Side-chain recognition between a helical minibinder and a DUF721 protein

The target is a DUF721 domain-containing protein from a Bacteroidota bacterium, possibly one domain of a longer chain: MSDIKPLGKVLEDLLQMYRLKSKVNEVNLTRDWEAIVGPLIAKKTEKIVLKNGVLHITISSAPLKQELRYSKDQILSLIEERFGKGYVTGLEVH

The starting binder has 63 residues: DIMTPSDKIIYILLDKMDYLSKRAEEIMKNPPSEETKKEYRIIAAQLKILVEMIAEIVEEEEN

The site is largely helical. It includes a hydrophobic stretch of the target running from Leu7 to Leu20, a more polar stretch in which Lys23, Glu26, Thr30 and Arg31 surround Val27, and a neighboring patch at Thr45, Glu46 and Ile48. The binder meets it with an N-terminal loop and two helices.

None of these binders has been made or assayed, and all structures and effects on binding are computed. Each design is built on, and compared with, the best one so far, called the template.

Replacing Tyr11 with Leu in the binder's first helix is predicted to improve binding. Both side chains rest on the target's Val27 and Arg31, and elsewhere the binder's Glu52 gains a hydrogen bond to target Tyr18. The smaller leucine may fit more easily against the valine and the aliphatic stem of the arginine, although its unchanged partners leave the reason uncertain. This design becomes the template.

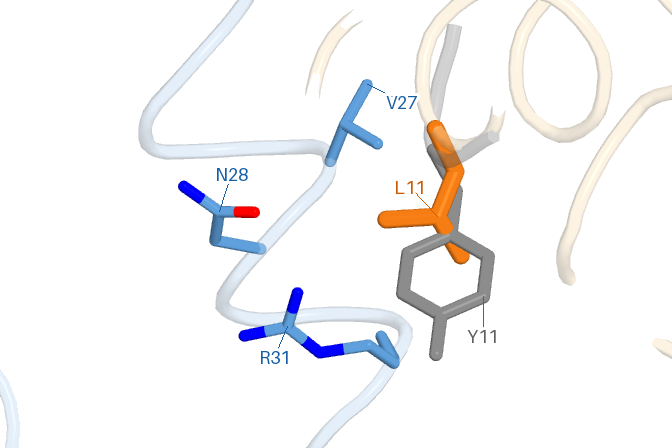
Tyr11 to Leu beside target Val27, Asn28 and Arg31, with the old side chain in gray, the new one in orange and target residues in blue. Dashes in these pictures mark polar contacts in a single prediction; the description keeps to bonds found in a majority of the models.

Once Ile2 to Leu and Leu11 to Asn are introduced, the modelled binder is neither tighter nor weaker. In the binder's loop, Leu2 keeps the target's Thr45 and Glu46 but lets go of Thr30 and Ile48. Asn11 exchanges nonpolar packing for a hydrogen bond to target Arg31, which may offset the lost contacts. The template stands.

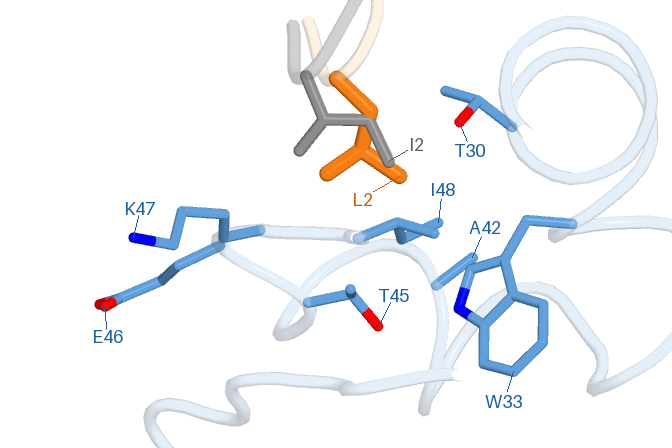
Ile2 to Leu among target Thr30, Trp33, Thr45, Glu46 and Ile48.

The combination of Asp7 to Met, Ser21 to Ile and Lys29 to Ala, all in the first helix, has a favorable predicted effect. Asp7 forms a salt bridge with the target's Lys23 but also lies near the like charge of Glu26. Methionine gives up both interactions and lies along Glu26, Val27 and Thr30. Where Ser21 only grazes target Leu11, isoleucine covers both Leu7 and Leu11, while position 29 has no lasting contact in either form. Relief of repulsion and added nonpolar burial are plausible causes, but no single replacement can be credited. All three pass into the template.

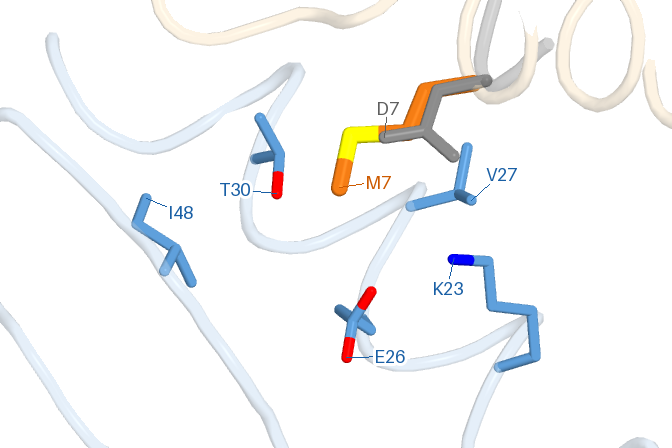
Asp7 to Met near target Lys23, Glu26, Val27 and Thr30.

Computationally, the binder carrying Lys37 to Glu binds comparably to the template. Neither side chain at this position in the second helix makes steady contact with the target, which probably explains why a charge reversal passes unnoticed. It is not retained.

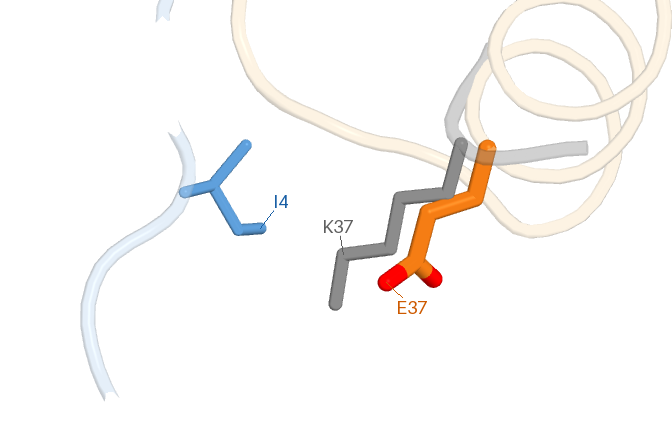
Lys37 to Glu, shown with target Ile4.

Ile2 to Lys together with Met7 to Tyr appears to impair binding in the model. Lys2 donates a hydrogen bond to the backbone of target Ala42 but loses Thr30, Trp33 and Glu46, all touched by the isoleucine. Tyr7 keeps Val27 and Thr30 and forms hydrogen bonds with the target's Lys23 and Glu26, while the binder's Ile10 loses its contact with Lys23. Hydrogen bonds near the surface compete with water and may not repay the lost packing. Neither replacement is kept.

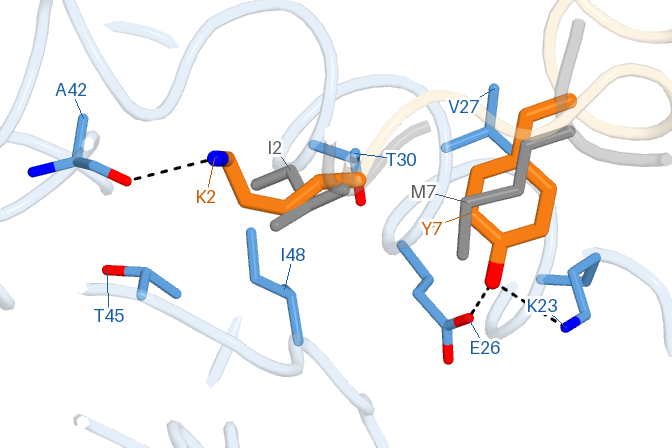
Ile2 to Lys and Met7 to Tyr, with target Lys23, Glu26, Val27, Thr30, Ala42, Thr45 and Ile48.

With Tyr40 to His in the second helix, predicted affinity stays about where it was. The tyrosine touches the target's Ile4 and Leu7 and forms a hydrogen bond with the Leu7 backbone. Histidine keeps only the packing against Leu7, which suggests that the hydrogen bond is dispensable. The template retains tyrosine.

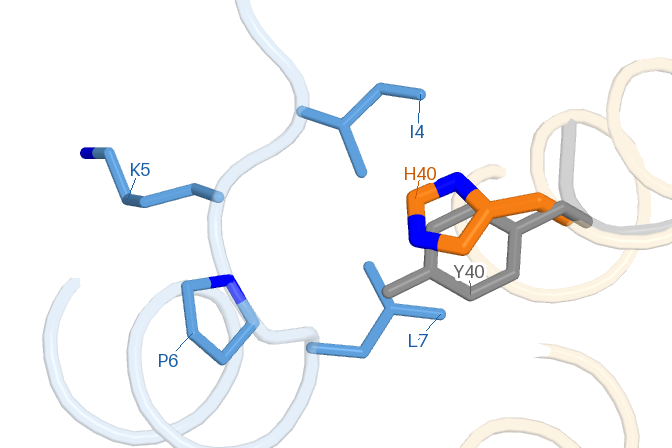
Tyr40 to His beside target Ile4, Lys5, Pro6 and Leu7.

The computed effect of Leu11 to Ile with Tyr40 to Phe is strongly unfavorable. Ile11 still meets the target's Val27 and Arg31, but Phe40 has no stable contact, and the binder's Ala24 and Ile43 also come away from target Leu7. Unlike histidine, phenylalanine accompanies a broad loss of cover on that leucine, which may be the cause, though the branched Ile11 could also contribute. The pair is dropped.

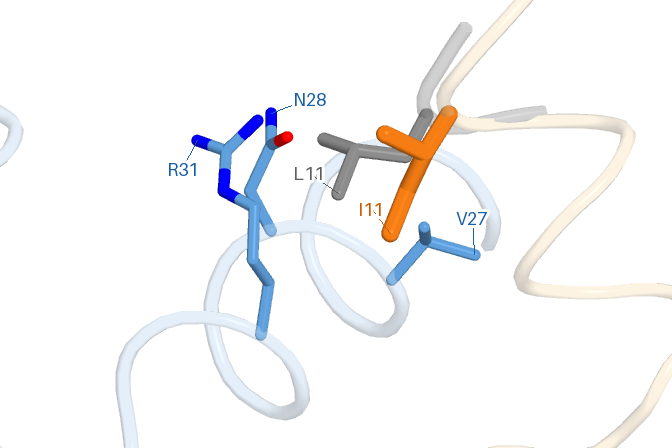
Leu11 to Ile beside target Val27, Asn28 and Arg31.

Computationally, the binder carrying Tyr40 to Trp and Ala55 to Val binds far less well than the template. Trp40 retains the target's Ile4 and Leu7 without the hydrogen bond, and Val55 touches Tyr18 and Leu20 as alanine does. The binder's Ala44 loses target Leu7, and its Val51 loses Leu15. Both replacements add bulk to the second helix, so either may prevent it from seating closely. The template is unchanged.

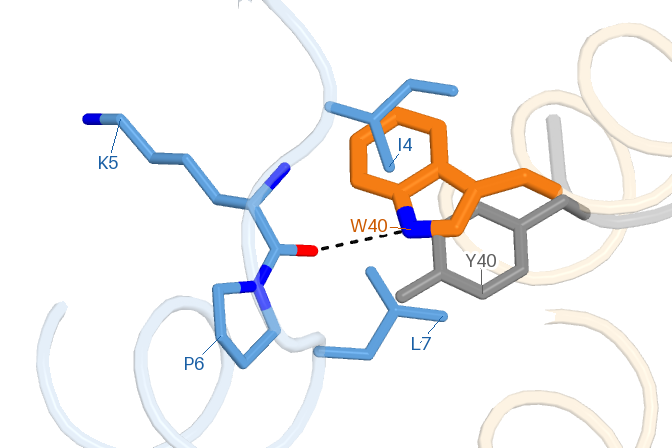
Tyr40 to Trp beside target Ile4, Lys5, Pro6 and Leu7.

Ile2 to Leu, Met17 to Ile and Met28 to Leu together appear to have no effect on predicted binding. Leu2 trades the target's Thr30 and Trp33 for Lys47. In the first helix, Ile17 takes over the methionine's contact with target Leu11, and position 28 merely brushes Ile4 before and after. These exchanges preserve nonpolar character and seem to be tolerated, but none is adopted.

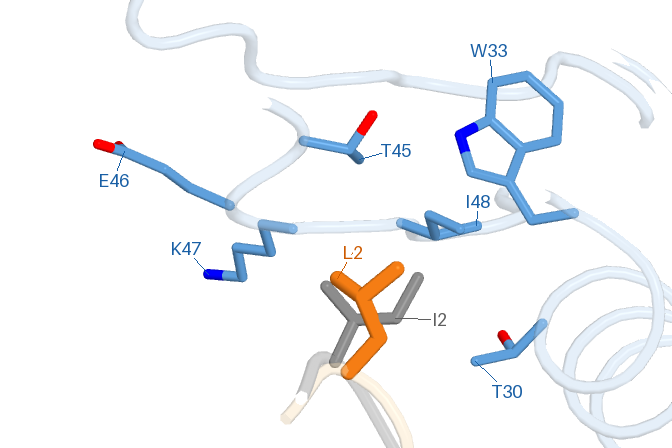
Ile2 to Leu among target Thr30, Trp33, Thr45, Glu46, Lys47 and Ile48.

When Met28 to Leu is introduced alone, the modelled binder is again no tighter and no weaker. A faint contact with target Ile4 disappears, evidently at little cost. Methionine stays in the template.

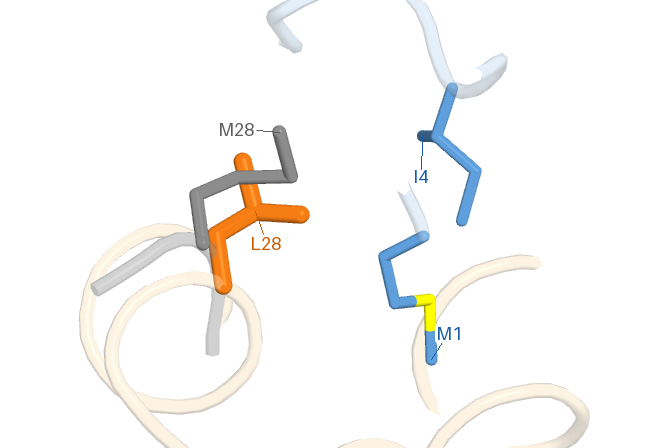
Met28 to Leu near target Met1 and Ile4.

The predicted effect of Met17 to Ile, Tyr40 to His and Glu62 to Lys is essentially nil. Ile17 holds target Leu11, His40 reaches Ile4 and Leu7 without the hydrogen bond, and position 62 remains clear of the target. The binder's Leu47 shifts from target Leu7 to Leu11, so packing seems mostly to be redistributed. The template stands.

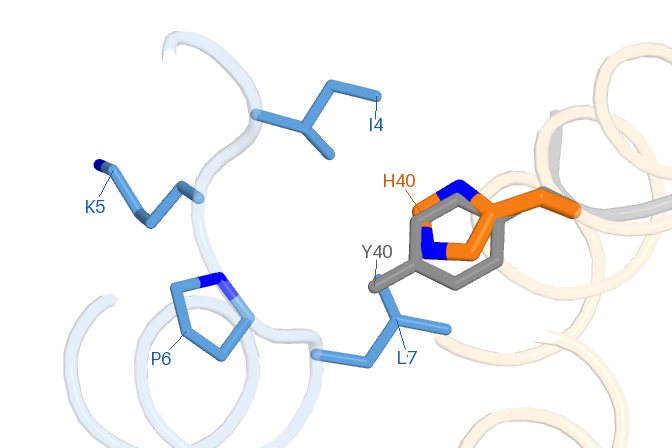
Tyr40 to His, as modelled in this design, with target Ile4, Lys5, Pro6 and Leu7.

In the calculations, the binder carrying Leu11 to Phe, Leu14 to Gly and Lys48 to Asn binds much more weakly than the template. Phe11 keeps the target's Arg31 but loses Val27, and Gly14 gives up both Val24 and Val27. Position 48 only skims target Leu14 with either side chain. Uncovering two valines is a likely cause, and glycine may also destabilize the first helix, but the individual contributions cannot be separated. All three are discarded.

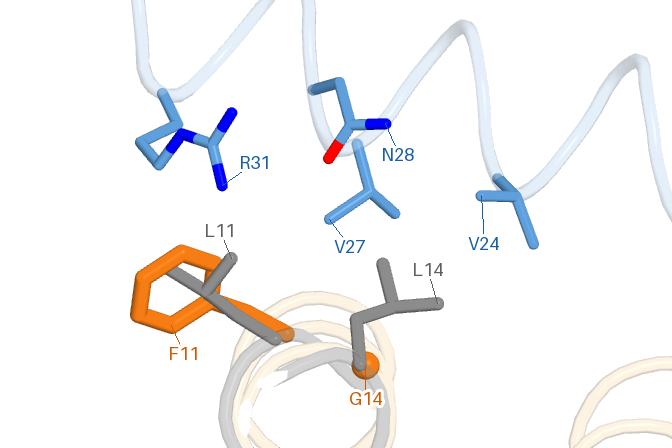
Leu11 to Phe and Leu14 to Gly opposite target Val24, Val27, Asn28 and Arg31.

Thr36 to Ser with Ile43 to Leu, both in the second helix, is predicted to strengthen binding. Position 36 stays away from the target, and Leu43 actually makes less contact with target Leu7 than isoleucine does. The gains lie further along, where the binder's Leu47 adds target Val10 and Leu11 and its Lys48 settles on target Leu14. Some contacts go, including the hydrogen bond from Tyr40 to the target's Leu7 backbone. A small repositioning of the helix could account for the result, which the two side chains do not directly explain. Both enter the template.

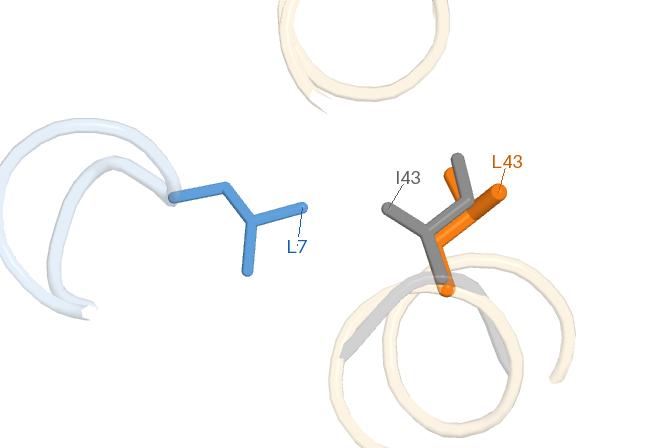
Ile43 to Leu beside target Leu7.

Once Glu52 to Lys is made in the second helix, the binder is expected to hold about as tightly as before. Lysine loses the glutamate's hydrogen bond to target Tyr18 but still lies against that residue, so the bond appears to add little. Glutamate is retained.

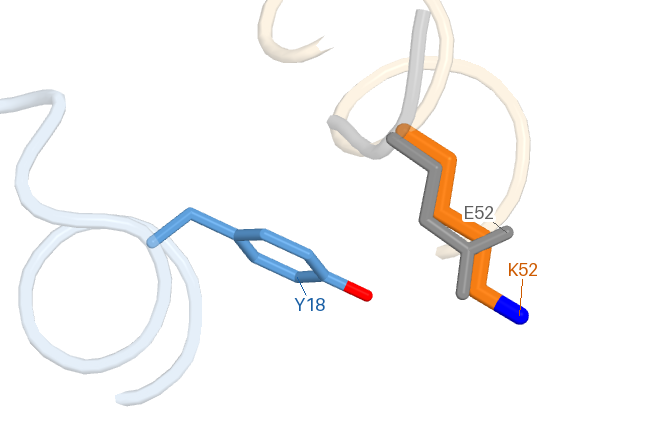
Glu52 to Lys beside target Tyr18.

The computed effect of Ile10 to Arg with Leu11 to Arg is severely unfavorable. Arg10 keeps the target's Val27 and adds a salt bridge to Glu26 and a hydrogen bond to the Lys23 backbone. Arg11 loses Val27 and lies against target Arg31. The binder's Met3 also loses Arg31, and its Glu61 loses a salt bridge to Lys23. Two new positive charges near the target's own lysine and arginine probably cost more than the new bonds return. The template is unchanged.

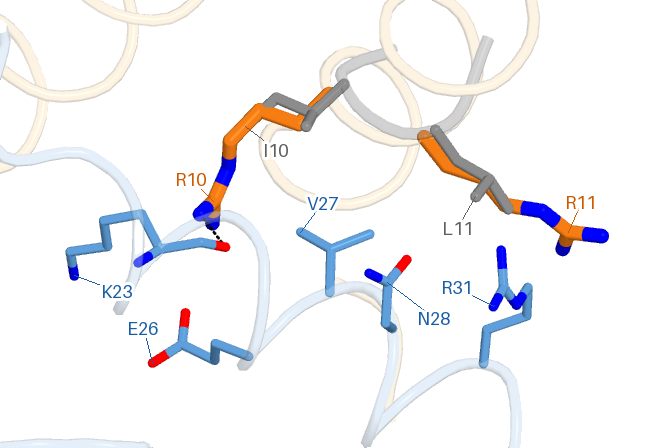
Ile10 to Arg and Leu11 to Arg among target Lys23, Glu26, Val27, Asn28 and Arg31.

Computationally, the binder carrying Ala24 to Gly in the first helix binds on a par with the template. Removing the methyl group leaves almost no contact with target Leu7, but the binder's Leu43 now packs against that residue and may compensate. Alanine is kept.

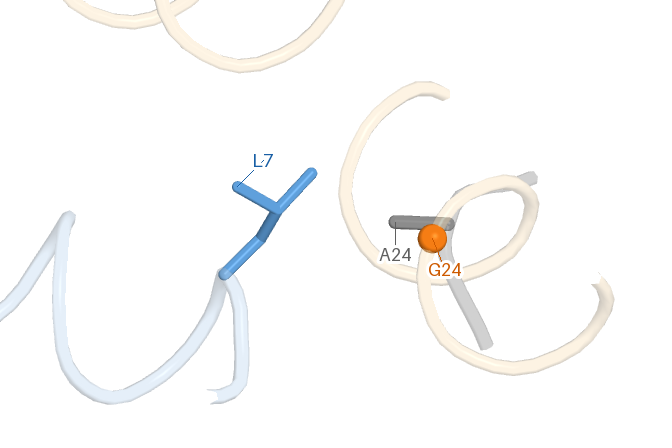
Ala24 to Gly beside target Leu7.

The best design overall carries Asp7 to Met, Tyr11 to Leu, Ser21 to Ile, Lys29 to Ala, Thr36 to Ser and Ile43 to Leu. It is predicted to bind far better than the starting binder, through a confidently modelled interface.

Its sequence is: DIMTPSMKIILILLDKMDYLIKRAEEIMANPPSEESKKEYRILAAQLKILVEMIAEIVEEEEN

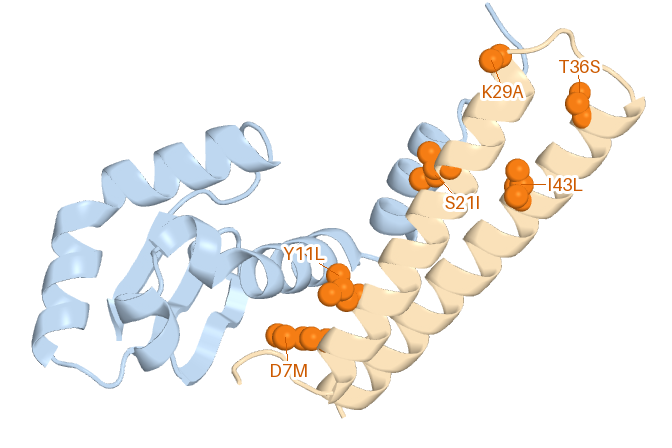
The final complex, with the target in pale blue, the binder in pale orange and the side chains that differ from the start as orange spheres.

The predictions favor broad, closely fitted nonpolar cover of this target. Around its Val24, Val27, Thr30 and Arg31, the binder is well served by Met7, Ile10, Leu11 and Leu14. Leucine is preferred to tyrosine at 11, the only gain traced to a single replacement, although asparagine is tolerated there alongside Leu2. An aliphatic residue at binder position 2 suits the patch around target Thr45 and Ile48.

The target's Leu7, Val10 and Leu11 are best covered, in these models, by aliphatic side chains at binder positions 17, 21 and 47, with tyrosine or histidine at 40. Further along, the binder's Val51, Ile54, Ala55 and Val58 cover target Leu14, Tyr18 and Leu20, and its Glu61 pairs with Lys23, though of these only position 55 is varied.

The predictions weigh against paired arginines at binder positions 10 and 11, Lys2 with Tyr7, Ile11 with Phe40, added bulk at 40 and 55, and Phe11 with Gly14 and Asn48. Each warning applies to a combination, since its members are not tried alone. Across the series, an extra hydrogen bond or salt bridge is a poor guide to predicted affinity, and keeping the target's nonpolar side chains covered without crowding is a better one.